The binder covers a largely helical face of a YgjP-like metallopeptidase domain-containing protein from Bacillota, extending onto neighbouring strands and a loop near the N-terminus. This surface mixes hydrophobic side chains with polar and charged ones. The binder is a nanobody of 118 residues, numbered sequentially rather than by an antibody convention.

Target: MTNQLEDLQINIIYSKRKTISIELRMDELIVRAPKGMSRYEINKFLSEKQSWIEKHLAKLQEQRSALEQLPPFTMDEIRKLAAQALISIPEKVKKYAPIVGVSYGRITIRNQRSRWGSCSGKGNLNFNCLLMLFPDDVIDYVVVHELCHRKYMNHSADFYAEVERVFPEYRRCQKWLKENGWVYISRLP

Starting binder: QVQLVESGGGLVQPGGSLRLSCVDSRSPLFRIRQNWYRQAPGKERELVAALTFGVITNYADSVKGRFTISRDNAKNTVYLQMRDLKPEDTAVYYCNLILLDNSGGSPWGQGTQVTVSS

Here is the predicted structure of the unmutated complex.
């Protein structure tokens, strides 16, 4: 039996540009390079930046580890997050509903382990209070996502086309949620 | 050309410790990942530990908590600290490198023998 260990992916993206740039994420190193740049030239650049890359990756890993080890939320903290959500989320729904072109019913703030939001057939919207801990654009994405269920109740191609029409950068927010959102669930009592 | 030299193996009793070293004489290439593999007689070579970008560590389940991979950049050396050694850890241990530039590849050295026996 062969043991296979997971590692960080390096993605080299060639484009019309004059300089190399690097972007570090938790699961990948993205290298954006001019078209036609040799692998030797990329290797030399990365080697010159190796200490910088390693130091910044260590910082990202430390931040992730610290977040995963935070103590469970107290009930008072949850109540505070819910109170913040009751102010912030209705304002975002009011902003995006006319852009999506839909109406909506009751907005309810929940403390759930299974989802960030939902939309009933009657247009009642539910949102997780933990959203208040997310970047503002990710909160917006979740709001737009649930409003789009007023048009499409499933996750069809038409549904995501509507999400993209309203929120063109939704894939970045989707990725953020996949990578980061569930860490906060571990802190629910 | 990448040339890797493993050392630090030997005979040790169960529960003992060894630190293996892997010296990499080639510079200045960007090192993506440094690996330790092992191969027991009659068995396939297996990955034991990996160090990616000098930071991210991965271990085979059979060695988690007992083995630690690390690196000293000033010495161009990768280490495998082995603790609580068991007879099933007996093998020839090899290091290799994954480089961005695939010329020369990741050739296997002669390895270093670890024998755990009472």
């Amino acid at each position: 039996m062969t043991n296979q260990l997971e590692d960080l992916q390096i993605n080299i993206i060639y484009s019309k540009r004059k300089t190399i740039s690097i972007e570090l994420r938790m699961d990948e190193l993205i290298v954006r390079a001019p078209k036609g740049m040799s692998r030797y030239e990329i290797n030399k650049f990365l080697s010159e930046k190796q200490s910088w890359i390693e130091k910044h990756l260590a910082k990202l890993q430390e931040q992730r580890s610290a977040l995963e080890q935070l103590p469970p939320f107290t009930m008072d903290e949850i109540r505070k997050l819910a109170a913040q959500a009751l102010i912030s989320i209705p304002e975002k729904v009011k902003k995006y509903a006319p852009i999506v072109g839909v109406s909506y019913g009751r907005i309810t703030i929940r403390n759930q382990r299974s989802r960030w939001g939902s939309c009933s057939g009657k247009g009642n919207l539910n949102f997780n209070c933990l959203l208040m801990l997310f970047p503002d654009d990710v909160i917006d994405y979740v709001v737009v996502h649930e409003l789009c269920h007023r048009k499409y109740m499933n996750h069809s191609a038409d549904f995501y086309a509507e999400v993209e029409r309203v929120f063109p950068e939704y894939r970045r927010c989707q990725k953020w949620l996949k990578e980061n959102g569930w860490v906060y669930i571990s802190r629910l009592p | 050309q990448v040339q890797l030299v493993e050392s630090g193996g030997g005979l040790v009793q169960p529960g003992g410790s060894l630190r293996l070293s892997c010296v990499d004489s080639r510079s200045p290439l960007f090192r993506i990942r440094q690996n330790w593999y092992r191969q027991a007689p009659g068995k396939e070579r297996e990955l034991v530990a990996a160090l990616t970008f000098g930071v991210i560590t991965n271990y085979a389940d059979s060695v988690k908590g007992r083995f630690t991979i690390s690196r000293d950049n000033a010495k161009n050396t990768v280490y495998l600290q082995m603790r609580d050694l068991k007879p099933e850890d007996t093998a020839v241990y090899y290091c290799n490198l994954i480089l961005l530039d695939n010329s020369g590849g990741s050739p296997w050295g002669q390895g270093t023998q670890v024998t755990v026996s009472s």

All structures and outcomes here are computed, not measured, and real binding may differ. Each variant is built on and compared with the best design so far, the incumbent.

## Variant 1: L29I

Binder L29, in CDR1, rests against target N43. Following L29I, the binder is predicted to bind more strongly, and the replacement is kept. Isoleucine meets the same asparagine, so the contacts do not explain the gain.

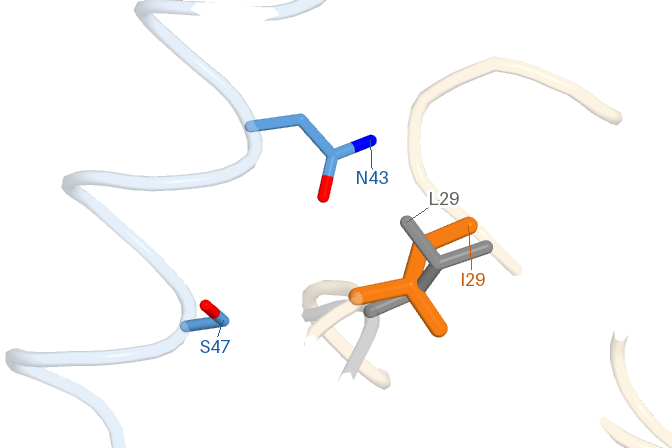
L29I beside target N43 and S47, with the old side chain gray, the new one orange and target residues blue. In every panel, a dashed line is a polar contact in that particular model; only those that persist from model to model count as bonds in the text.

## Variant 2: F30L

Binder F30, also in CDR1, lies against target L29, L46, S47, Q50 and I53, and its backbone hydrogen-bonds to N43. The binder bearing F30L is expected to stick less well than the incumbent. No reliable pose emerges. Leucine is hydrophobic too, but probably cannot fill the space occupied by the broad ring.

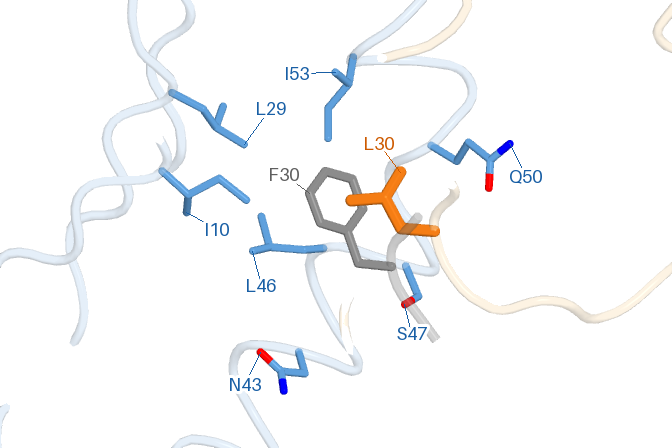
F30L with target L29, N43, L46, S47, Q50 and I53.

## Variant 3: T52I

Binder T52, in CDR2, only grazes target D7. The T52I variant loses much of its predicted affinity and cannot be placed with confidence. Isoleucine trades a hydroxyl for nonpolar bulk, which may sit poorly beside a carboxylate.

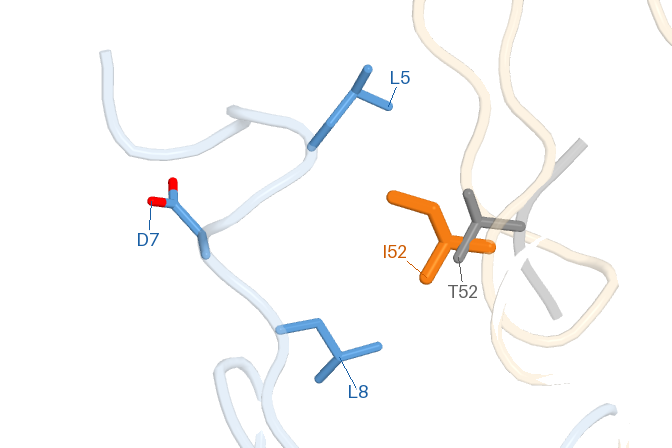
T52I near target L5, D7 and L8.

## Variant 4: D101T

Binder D101, in CDR3, forms a salt bridge with target R39 and a hydrogen bond with N43. Following D101T, modelled binding is much weaker, and the pose becomes uncertain. Threonine plausibly gives up the charge pairing without supplying anything in its place.

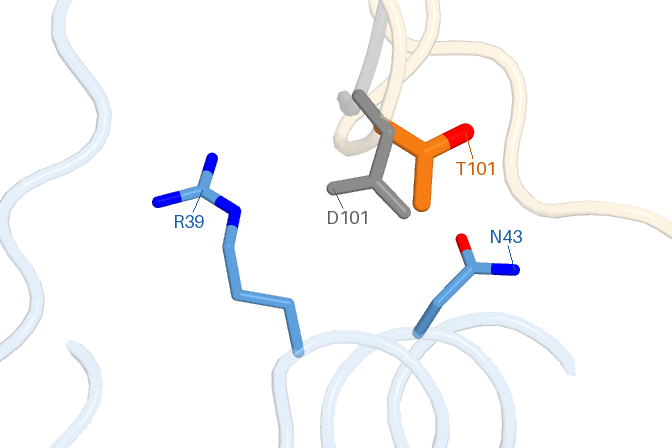
D101T with target R39 and N43.

## Variant 5: I29M

Binder I29 lies against target N43. With I29M, the binder is predicted to hold the target less well than the incumbent does. Methionine merely brushes N43, S47 and Q50, while binder I56 loses contact with target L57. A flexible, unbranched chain may support CDR1 less well than compact isoleucine.

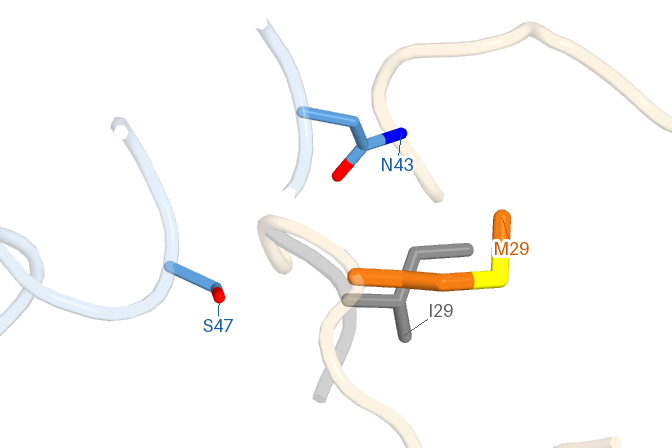
I29M beside target N43 and S47.

## Variant 6: P28S+R33N+F53R+D101T

In CDR1, binder P28 skims target S47 and R33 pairs with D7. In CDR2, F53 contacts target L8, I10 and L57, while D101 in CDR3 bonds to R39 and N43. The combined variant suffers a large loss of computed affinity and has no dependable pose. It removes the partners of D7 and R39 and brings a charge to a hydrophobic patch. D101T was damaging alone, so the effect of the others is unresolved.

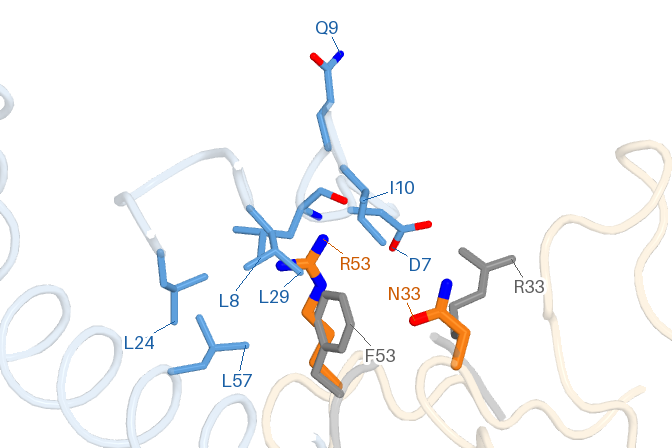
F53R and R33N, laid onto the incumbent's pose, with target D7, L8, I10 and L57.

## Variant 7: F30L+T52H

Binder F30 sits among target L29, L46, S47, Q50 and I53, and T52 lightly touches D7. Following F30L+T52H, predicted binding is much weaker, with no trustworthy pose. The decline exceeds that of F30L alone, suggesting that histidine adds a penalty, perhaps by crowding the space near D7.

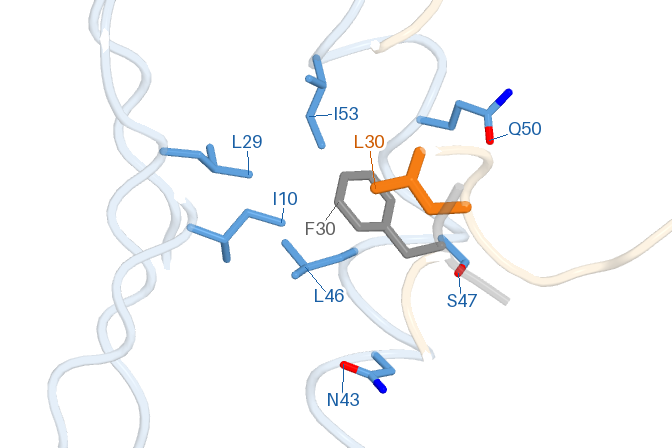
F30L among target L29, L46, S47, Q50 and I53.

## Variant 8: F53L

The ring of binder F53 contacts target L8, I10 and L57. The binder bearing F53L is expected to stick better than the incumbent, and succeeds it. Of these partners, leucine retains steady contact only with L57, but binder L100 now reaches target I12. The smaller side chain may let the loops settle more favourably against the surface.

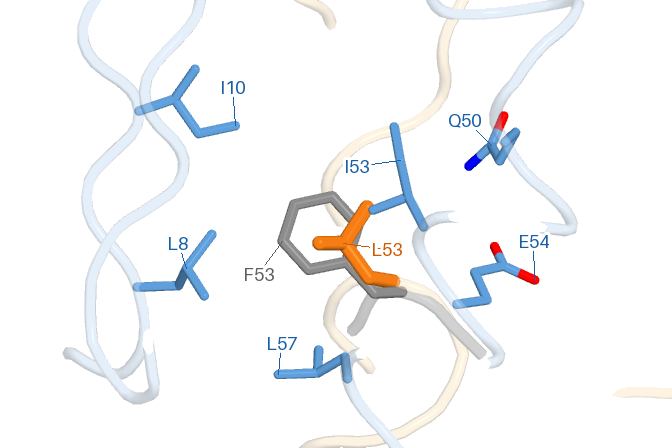
F53L with target L8, I10, I53 and L57.

## Variant 9: P28G+D101L

In this incumbent, binder P28 makes only glancing contact with target N43 and S47, as does D101 with R39. The P28G+D101L variant gains predicted affinity, and both replacements are carried forward.

The G28 backbone hydrogen-bonds to target N43, and L101 lies against R39, Y40 and N43. Binder V55 gains contact with target E54, and L100 exchanges I12 for I42. Glycine may free the backbone, while leucine can cover the tyrosine ring and the arginine's aliphatic stem, probably beyond threonine's reach. Neither replacement is tried alone, so the credit cannot be divided.

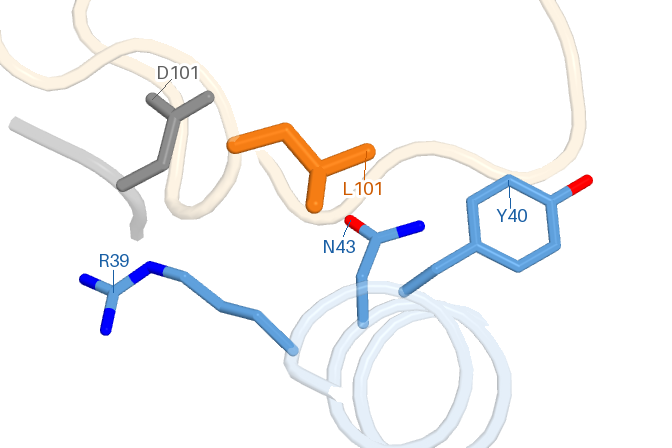
D101L against target R39, Y40 and N43.

## Variant 10: Q34W+L99I+N102E+S103G

Binder Q34, in CDR1, and L99, N102 and S103, in CDR3, have no lasting contact with the target. Following Q34W+L99I+N102E+S103G, the binder is predicted to bind more strongly and becomes the incumbent. The new residues also stay clear of the target, and binder L53 loses a contact with target L8 seen in the preceding model. The contacts leave the gain unexplained, though an effect on loop shape is possible.

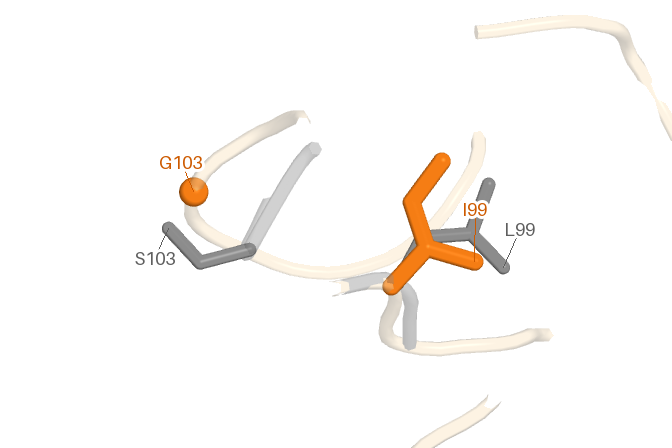
S103G and L99I, with no target residue close enough to be drawn.

## Variant 11: F30M+L53K

Binder F30 occupies its site around target L46 and I53, and L53 rests on target L57. With F30M+L53K, the binder is expected to stick far less well than the incumbent. No convincing pose is found. Losing the ring and placing a charge beside a leucine could each be responsible.

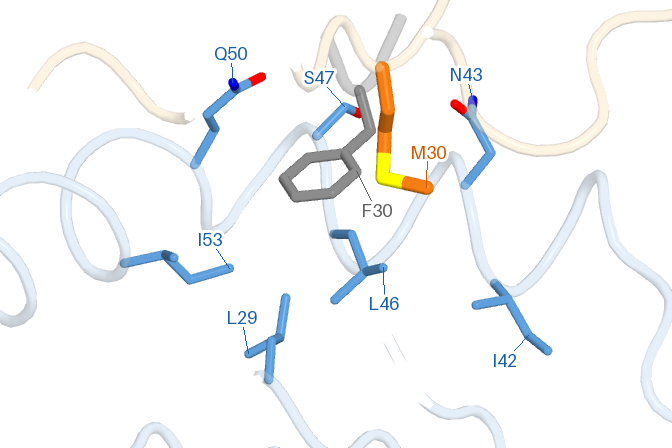
F30M, laid onto the incumbent's pose, with target L29, L46, S47, Q50 and I53.

## Variant 12: G54S+I56V

In CDR2, binder G54 grazes target E54, while I56 lies against D7, L8 and L57. The G54S+I56V variant loses modelled affinity. Serine just reaches target Q61, valine contacts L5 instead of the former partners, and binder N58 loses its hydrogen bond to D7. The shorter valine, or the loss of glycine's flexibility, may displace the loop.

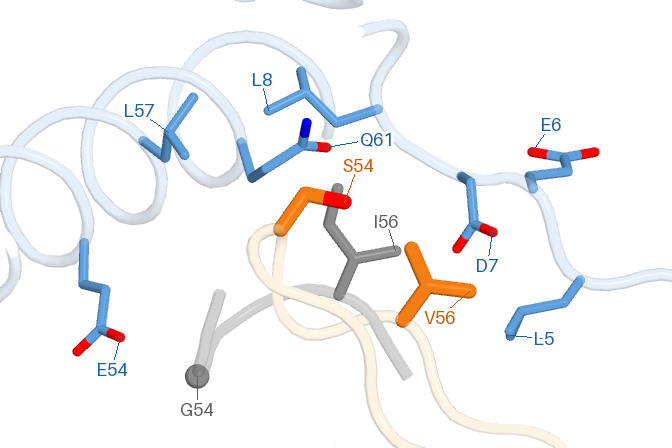
I56V and G54S near target L5, D7, L8, E54, L57 and Q61.

## Variant 13: V55W+I56L

Binder V55 sits against target E54, L57, A58 and Q61, and I56 against D7, L8 and L57. Following V55W+I56L, predicted binding is much weaker.

Tryptophan keeps its neighbours except E54, but leucine only skims target Q4. Binder L53 gains contact with target E54, and L100 with I12 and N43. However, the binder loses the G28 hydrogen bond to N43, the F30 contact with S47 and the R33 salt bridge to D7. Such distant changes suggest that the whole binder shifts, possibly to accommodate the indole.

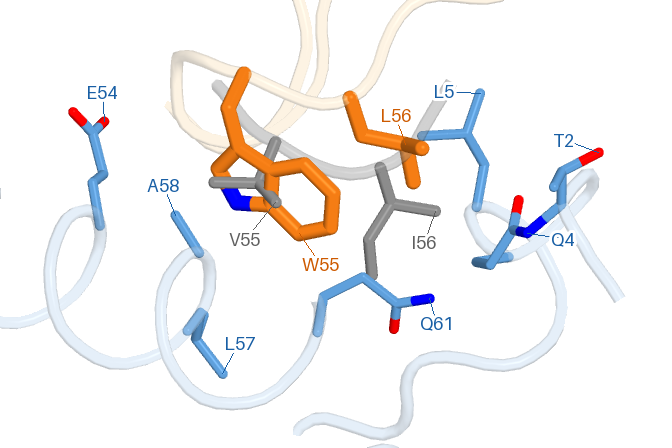
V55W and I56L with target Q4, E54, L57, A58 and Q61.

## Variant 14: F30Q

Binder F30 still contacts target L29, L46, S47, Q50 and I53. The binder bearing F30Q is predicted to stick far less well than the incumbent, and its placement is unreliable. A polar amide is probably a poor partner for the hydrophobic residues lining this site.

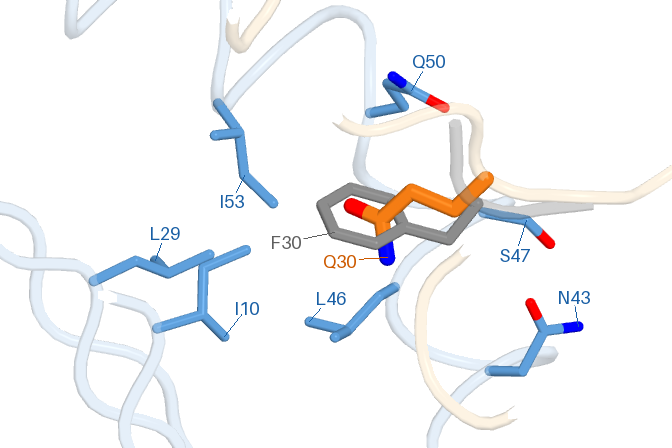
F30Q, laid onto the incumbent's pose, with target L29, L46, Q50 and I53.

## Variant 15: F30S

This replacement concerns the same binder ring, beside target L46 and I53. The F30S variant loses much of its computed affinity and yields no settled pose. Small, polar serine would presumably leave the site mostly empty.

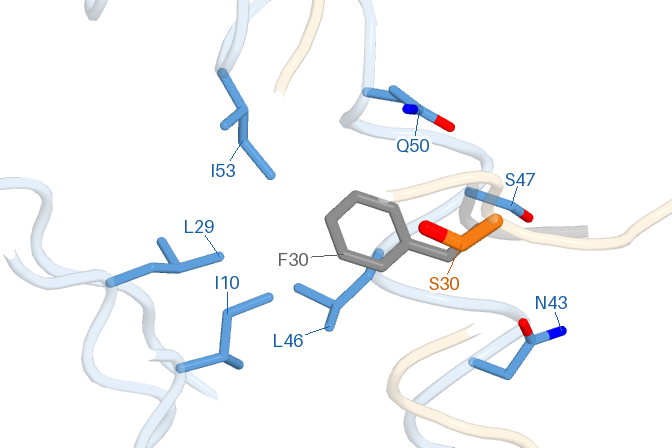
F30S, laid onto the incumbent's pose, with target L29, L46, Q50 and I53.

## Variant 16: L53F

Binder L53 contacts target L57, and L53F restores the starting residue. Following this replacement, the binder is predicted to bind more weakly. The ring regains target L8 and I10, binder L47 meets target L5, and binder K75 hydrogen-bonds to target S51, but the bond from binder N58 to D7 disappears. As in variant 8, leucine is preferred despite touching less, perhaps because the ring alters how CDR2 sits.

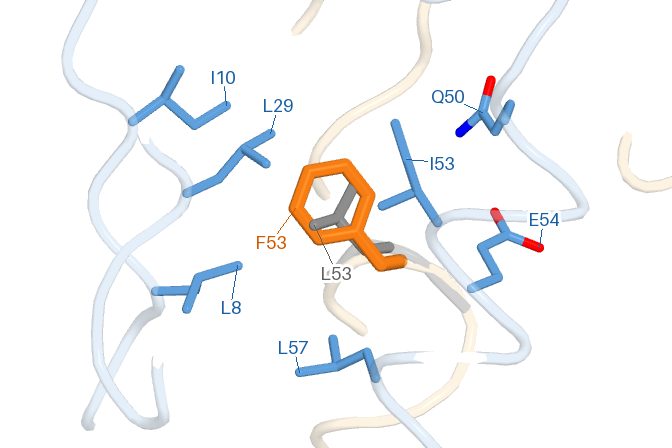
L53F with target L8, I10, L29 and L57.

## What the target favours

The best design is variant 10, which carries P28G+L29I+Q34W+F53L+L99I+D101L+N102E+S103G. It has a confidently modelled interface and is predicted to bind far better than the starting binder.

Final binder: QVQLVESGGGLVQPGGSLRLSCVDSRSGIFRIRWNWYRQAPGKERELVAALTLGVITNYADSVKGRFTISRDNAKNTVYLQMRDLKPEDTAVYYCNLIILLEGGGSPWGQGTQVTVSS

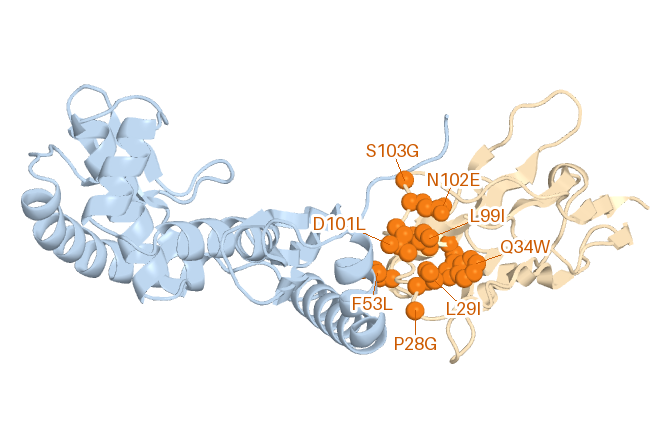
The final complex, with the target pale blue, the binder pale orange and side chains that differ from the start as orange spheres.

The predictions favour phenylalanine at binder position 30, against target L29, L46 and I53, since every variant without it fares worse. In CDR2 they favour moderately sized aliphatic residues, L53, V55 and I56, around target L57. In CDR3, L100 covers target I42 and N43, while L101, introduced together with G28, covers Y40 and N43. Isoleucine is preferred to leucine or methionine at binder position 29.

Polar contacts complete the modelled interface. Target D7 takes a salt bridge from binder R33 and hydrogen bonds from T52 and N58, and target E54 pairs with framework R71. The binder's backbone bonds to target N43 through G28 and F30, to Q50 through R31 and to R39 through L100.

The predictions disfavour smaller or polar residues at binder position 30, bulkier ones at 52, phenylalanine at 53 and threonine at 101. Positive charge at 53 and replacements at 54 to 56 also warrant caution, although these occur only in combinations.